Side-chain replacements in an antibody Fv against a bacterial DNA-binding protein

The target was a bacterial DNA-binding protein: MSQESFKPSLRMPSAARRGLRLRERFDRGGTQVGVERAHQLADRRELSVADVKSMHSFFARHAVDKDTKTHKWNSDSDPSAGFIAWLLWGGDAGKAWADRKVKALES

The starting Fv, numbered sequentially along each chain, was: VH: EVQLVESGAEVKKPGSSVKVSCKASGGTFSDYEYSWVRQAPGQGLEWMGRIILAYESERYAQKFQGRVTITADESTSTAYMELSSLRSEDTAVYYCARSDETEPGDAMDYWGQGTTVTVSS VL: QSALTQPASVSGSLGQSVTISCTGTSSDVVHYFAVSWYQQHPGKAPNLMIYDSNRASGVSNRFSGSKSGNTASLTISGLQAEDEADYYCSSLLSDASDVFGGGTKLTVL

All structures and outcomes described here were computed from models of the binding interface, and none was measured.

The first variant changed heavy threonine 102 to glycine, in CDR-H3, and ranked higher than the starting design. Thr102 had rested against target Val33, whereas glycine only grazed Val33 and Ser54. Nearby, heavy Pro104 reached target Ala50, and heavy Asp31 gained a hydrogen bond to the backbone of target Gln32. Removing a branched side chain may have let the loop settle more comfortably. This variant became the parent sequence.

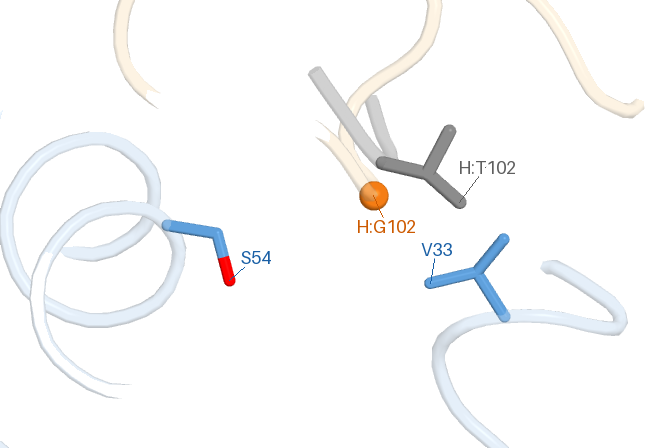
Heavy threonine 102 to glycine, with the old side chain in gray, the new residue in orange, and target Val33 and Ser54 in blue. Here and below, any dashes link polar atoms that lie close in one sampled model; some don't hold up in repeat predictions, and the text doesn't count them.

Changing heavy aspartate 106 to alanine, also in CDR-H3, decreased predicted affinity. Both residues made only marginal contact with target Arg61, so direct interactions explained little. The cost may have been indirect, since the new contacts of heavy Asp31 and Pro104 disappeared.

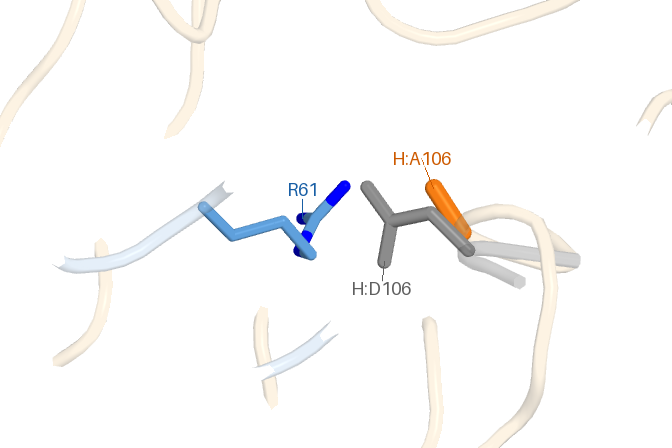
Heavy aspartate 106 to alanine, beside target Arg61.

Heavy glycine 102 to valine was inferior to the parent sequence by the score. Valine leaned on target Val33 and made a backbone hydrogen bond to Ser54, but heavy Asp31 and Pro104 lost the contacts gained with glycine. Like threonine, valine branches close to the backbone, which suggested that this shape suited the loop poorly.

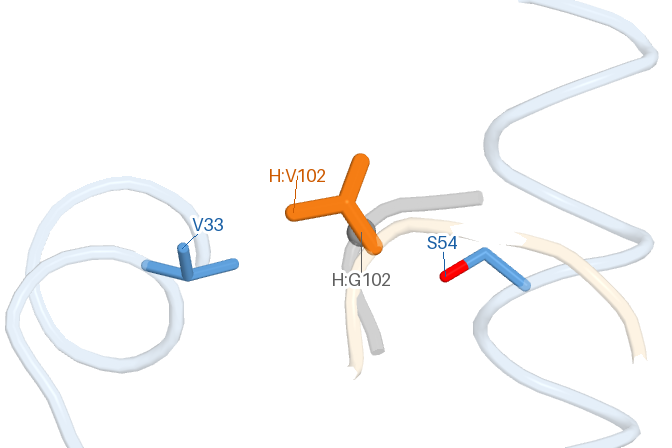
Heavy glycine 102 to valine, with target Val33 and Ser54.

The next variant shortened heavy glutamate 101 to aspartate, in CDR-H3, and ranked lower. Glutamate had hydrogen-bonded to target Thr31, lain against Val33 and Trp89, and formed a salt bridge with Arg61. Of these partners, aspartate kept only Thr31. The charge was unchanged, so the difference probably lay in reach.

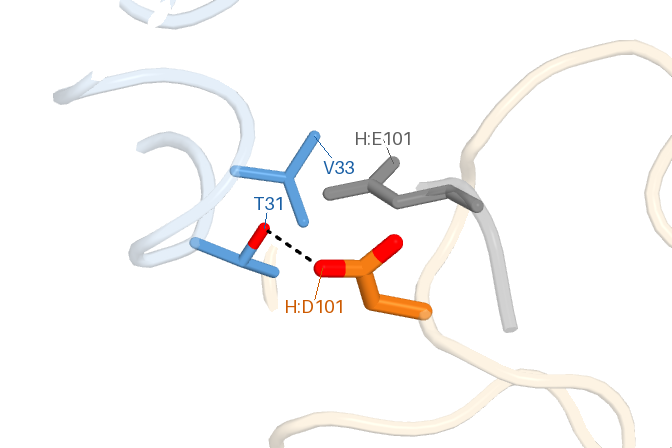
Heavy glutamate 101 to aspartate near target Thr31 and Val33, with the old binder laid onto the new pose.

Light aspartate 52 to serine, in CDR-L2, left predicted affinity about the same. A salt bridge and close packing with target Lys53 gave way to a hydrogen bond with that lysine. A neutral polar partner was apparently an adequate substitute, but the parent sequence kept aspartate.

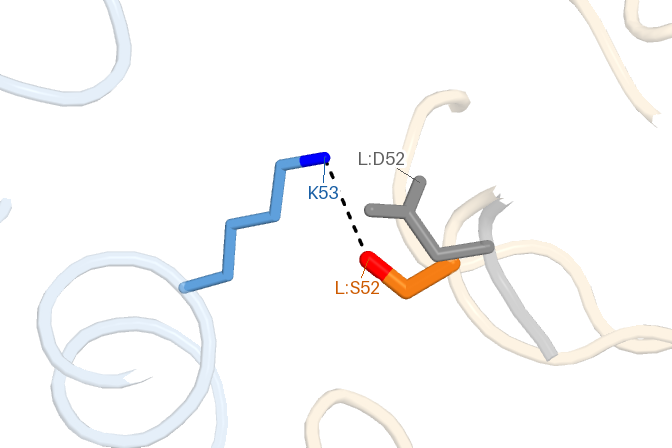
Light aspartate 52 to serine, beside target Lys53.

Replacement of light aspartate 52 with isoleucine lowered the ranking. Isoleucine still touched target Lys53 but could offer its charged tip neither a salt bridge nor a hydrogen bond. Read together with the serine result, this suggested that polarity mattered more here than a formal charge.

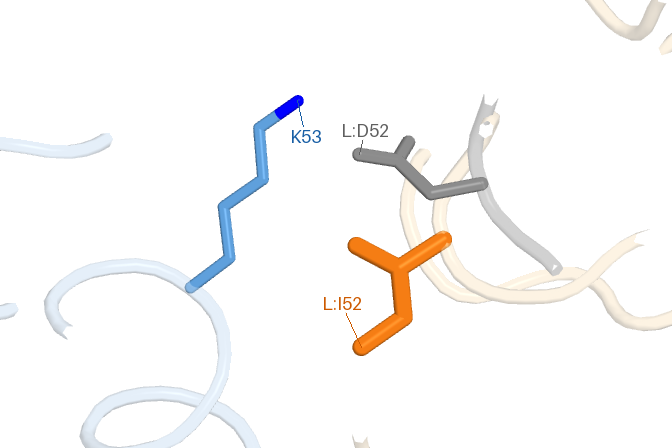
Light aspartate 52 to isoleucine, beside target Lys53.

With light leucine 92 changed to tyrosine, in CDR-L3, predicted affinity decreased. Leucine had fitted against target Ser57 and Arg61, while tyrosine stayed on Arg61 and hydrogen-bonded to Ser57. However, heavy Arg50 and Gly105 both lost contacts with that arginine, so the larger ring may have disturbed its neighbors.

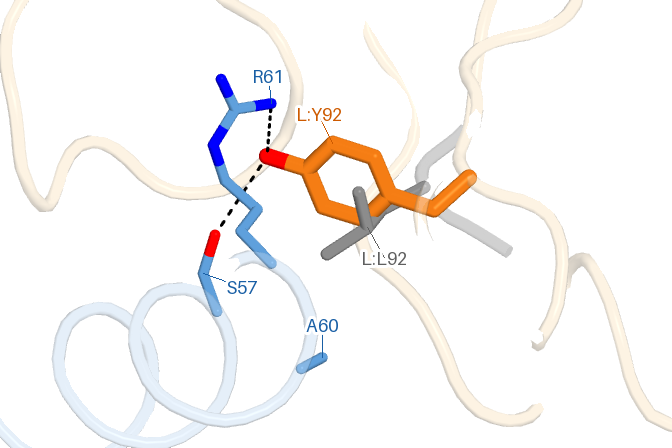
Light leucine 92 to tyrosine, with target Ser57, Ala60 and Arg61.

One variant combined heavy tyrosine 55 to serine, heavy proline 104 to threonine, light histidine 31 to asparagine and light leucine 92 to asparagine. It ranked far lower. In the parent sequence, heavy Tyr55 in CDR-H2 covered target Gly30, Phe58, His62 and Ala85, and the other replaced residues met target Ala50, Lys53, Ser57, Arg61 and Glu106. The variant could not be placed reliably on the target. Widespread loss of packing was a plausible cause, but no single replacement could be blamed.

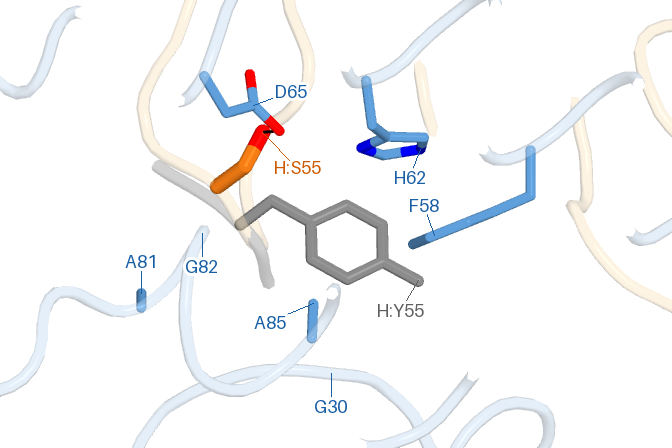
Heavy tyrosine 55 to serine, among target residues including Gly30, Phe58, His62 and Ala85.

Another combined heavy glutamate 33 to aspartate, heavy tyrosine 55 to arginine, heavy arginine 59 to tyrosine and light aspartate 52 to arginine. Predicted affinity fell sharply. Heavy Glu33 and light Asp52 had formed salt bridges with target Arg61 and Lys53, respectively, and heavy Arg59 had lain along target Val64. An arginine facing Lys53 could have been repelled, though the modelled complex was too uncertain to show this or to separate the replacements.

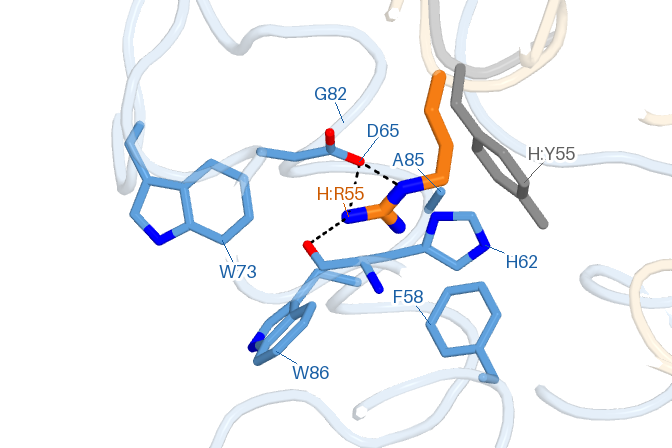
Heavy tyrosine 55 to arginine, among target residues including Phe58, His62, Asp65 and Trp86.

Heavy glutamate 101 to glycine, heavy glycine 102 to leucine, heavy proline 104 to alanine and light leucine 92 to asparagine were then introduced together. The result was far inferior by the score. It lacked the glutamate that had reached target Thr31, Val33, Arg61 and Trp89, and it added bulk at heavy position 102. Either might have contributed, but no dependable binding geometry emerged, and the parent sequence stood.

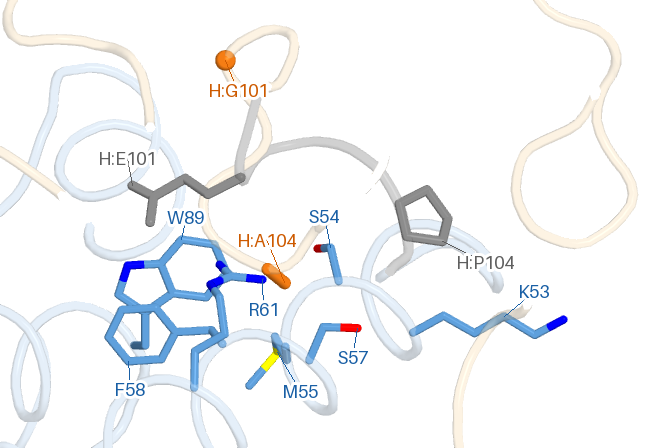
Heavy glutamate 101 to glycine and proline 104 to alanine, laid onto the earlier pose near target Lys53, Ser54, Arg61 and Trp89.

Heavy tyrosine 55 to isoleucine, on its own, increased predicted affinity. Isoleucine kept the contact with target His62 and exchanged Gly30, Phe58 and Ala85 for Ala81 and Gly82, while heavy Glu101 picked up target Phe58. A compact hydrophobic side chain seemed to fit this patch better than the ring, even though heavy Glu56 lost contacts. The replacement was carried forward.

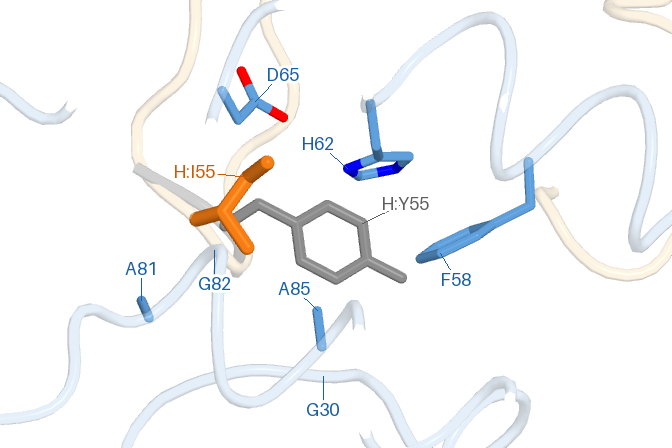
Heavy tyrosine 55 to isoleucine, among target residues including Phe58, His62, Ala81 and Gly82.

The variant with heavy glutamate 103 changed to leucine, in CDR-H3, ranked higher and became the parent sequence. Neither side chain did more than brush target Ser54 and Ser57. Heavy Asp31 recovered a hydrogen bond to the backbone of target Gln32, and light Tyr32 lost touch with target Lys103, but the contacts gave no clear explanation.

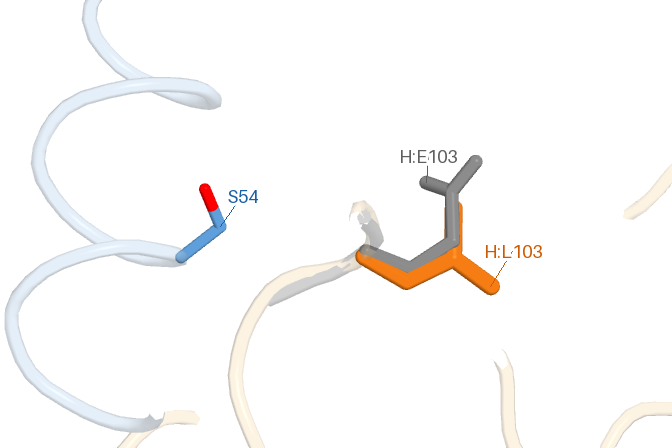
Heavy glutamate 103 to leucine, near target Ser54.

Heavy proline 104 to tryptophan caused a large decrease in predicted affinity. Proline had sat against target Lys53, and tryptophan spread over Ala50, Lys53 and Ser54. Yet heavy Asp31, Arg50 and Glu101 lost contacts with target Gln32, Arg61 and Thr31, respectively. The added bulk, or the loss of proline's rigidity, probably shifted the wider interface.

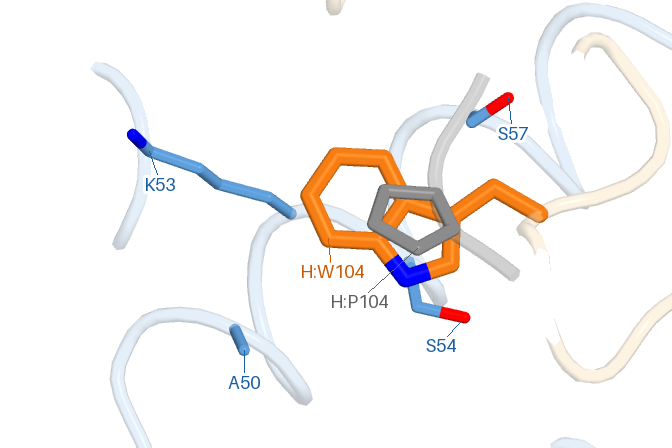
Heavy proline 104 to tryptophan near target Ala50, Lys53, Ser54 and Ser57, with the old binder laid onto the new pose.

Heavy aspartate 106 to serine ranked about level with the parent sequence and was not retained. Aspartate had pressed against target Arg61, which serine scarcely reached, and no other contacts changed. The negative charge at this position appeared dispensable.

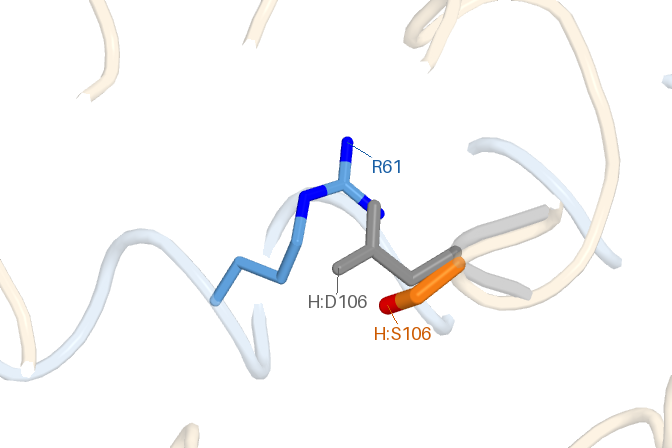
Heavy aspartate 106 to serine, beside target Arg61.

Heavy isoleucine 52 to leucine, in CDR-H2, was superior by the score and joined the parent sequence. The side chain's contact moved from target His62 to Thr31. Heavy Ala54 gained a hydrogen bond between its backbone and that of target Gly30, and heavy Arg50 bonded to the backbone of target Arg61. Moving the branch point may have let CDR-H2 lie better against the target's loop.

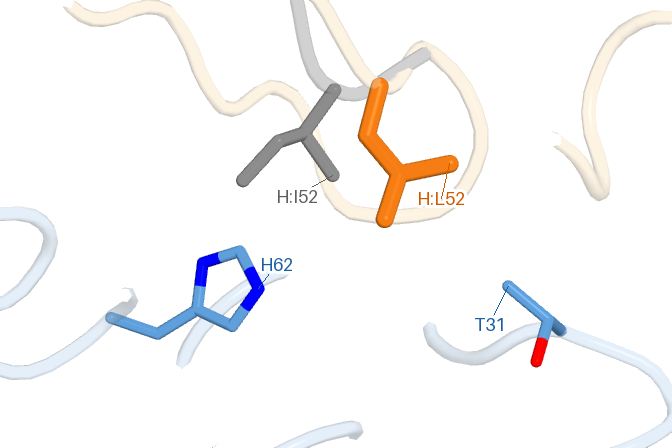
Heavy isoleucine 52 to leucine, with target Thr31 and His62.

A further variant combined heavy glutamate 33 to arginine, heavy aspartate 106 to alanine, light tyrosine 32 to glycine and light serine 53 to threonine. Predicted affinity increased, and all were kept. Heavy positions 33, in CDR-H1, and 106 gave up salt bridges with target Arg61, and Arg33 lay against that arginine despite their like charges. Heavy Glu101 now formed a salt bridge with it and hydrogen-bonded to target His62, which may have compensated. In CDR-L1, light Tyr32 had touched target Glu106 and bonded through its backbone to His56, whereas the glycine backbone bonded to Glu106. Heavy Ala106 and light Thr53 had no consistent target contact. No replacement could be credited individually, and Ala106 alone had ranked lower in an earlier parent sequence.

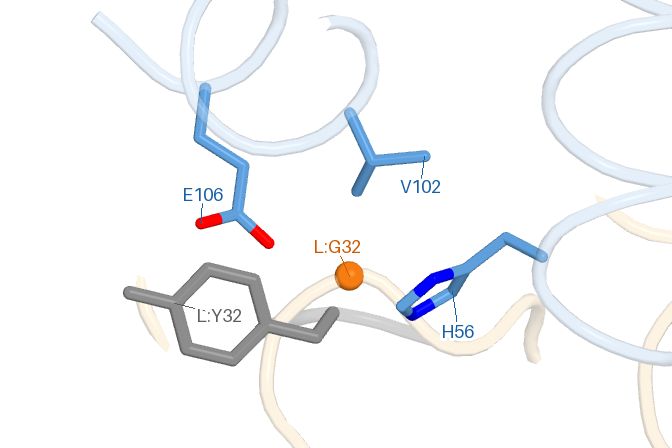
Light tyrosine 32 to glycine, with target His56, Val102 and Glu106.

This variant was the best overall, ranking far higher than the starting design, with a confidently predicted interface: VH: EVQLVESGAEVKKPGSSVKVSCKASGGTFSDYRYSWVRQAPGQGLEWMGRILLAIESERYAQKFQGRVTITADESTSTAYMELSSLRSEDTAVYYCARSDEGLPGAAMDYWGQGTTVTVSS VL: QSALTQPASVSGSLGQSVTISCTGTSSDVVHGFAVSWYQQHPGKAPNLMIYDTNRASGVSNRFSGSKSGNTASLTISGLQAEDEADYYCSSLLSDASDVFGGGTKLTVL

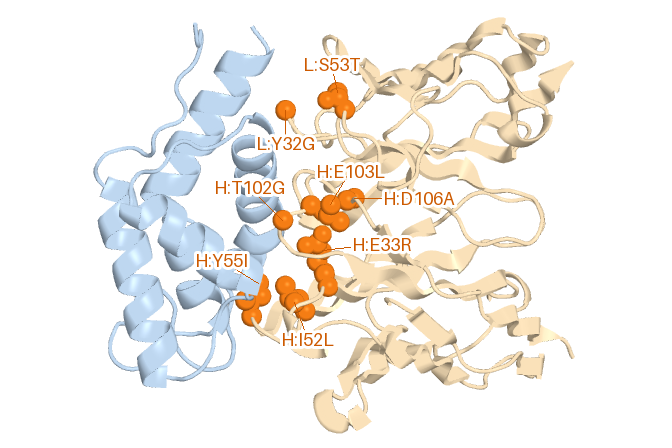
The final complex, with the target in pale blue, the binder in pale orange and side chains that differ from the start as orange spheres.

Overall, the predictions favored a binder that surrounded target Arg61, with a long acidic side chain at heavy 101, backbone hydrogen bonds from CDR-H3, and packing from heavy Arg50, light Leu92 and light Ala96. They favored aliphatic residues in CDR-H2, with heavy Leu52 on target Thr31 and heavy Ile55 beside target His62, along with glycine, leucine and proline at heavy 102 to 104. Target Lys53 was best matched by a small polar residue at light 52, either aspartate or serine. The predictions argued against threonine or valine at heavy 102, a shorter acid at heavy 101, a hydrophobic residue at light 52, and large aromatic rings at heavy 104 or light 92, even where these added local contacts.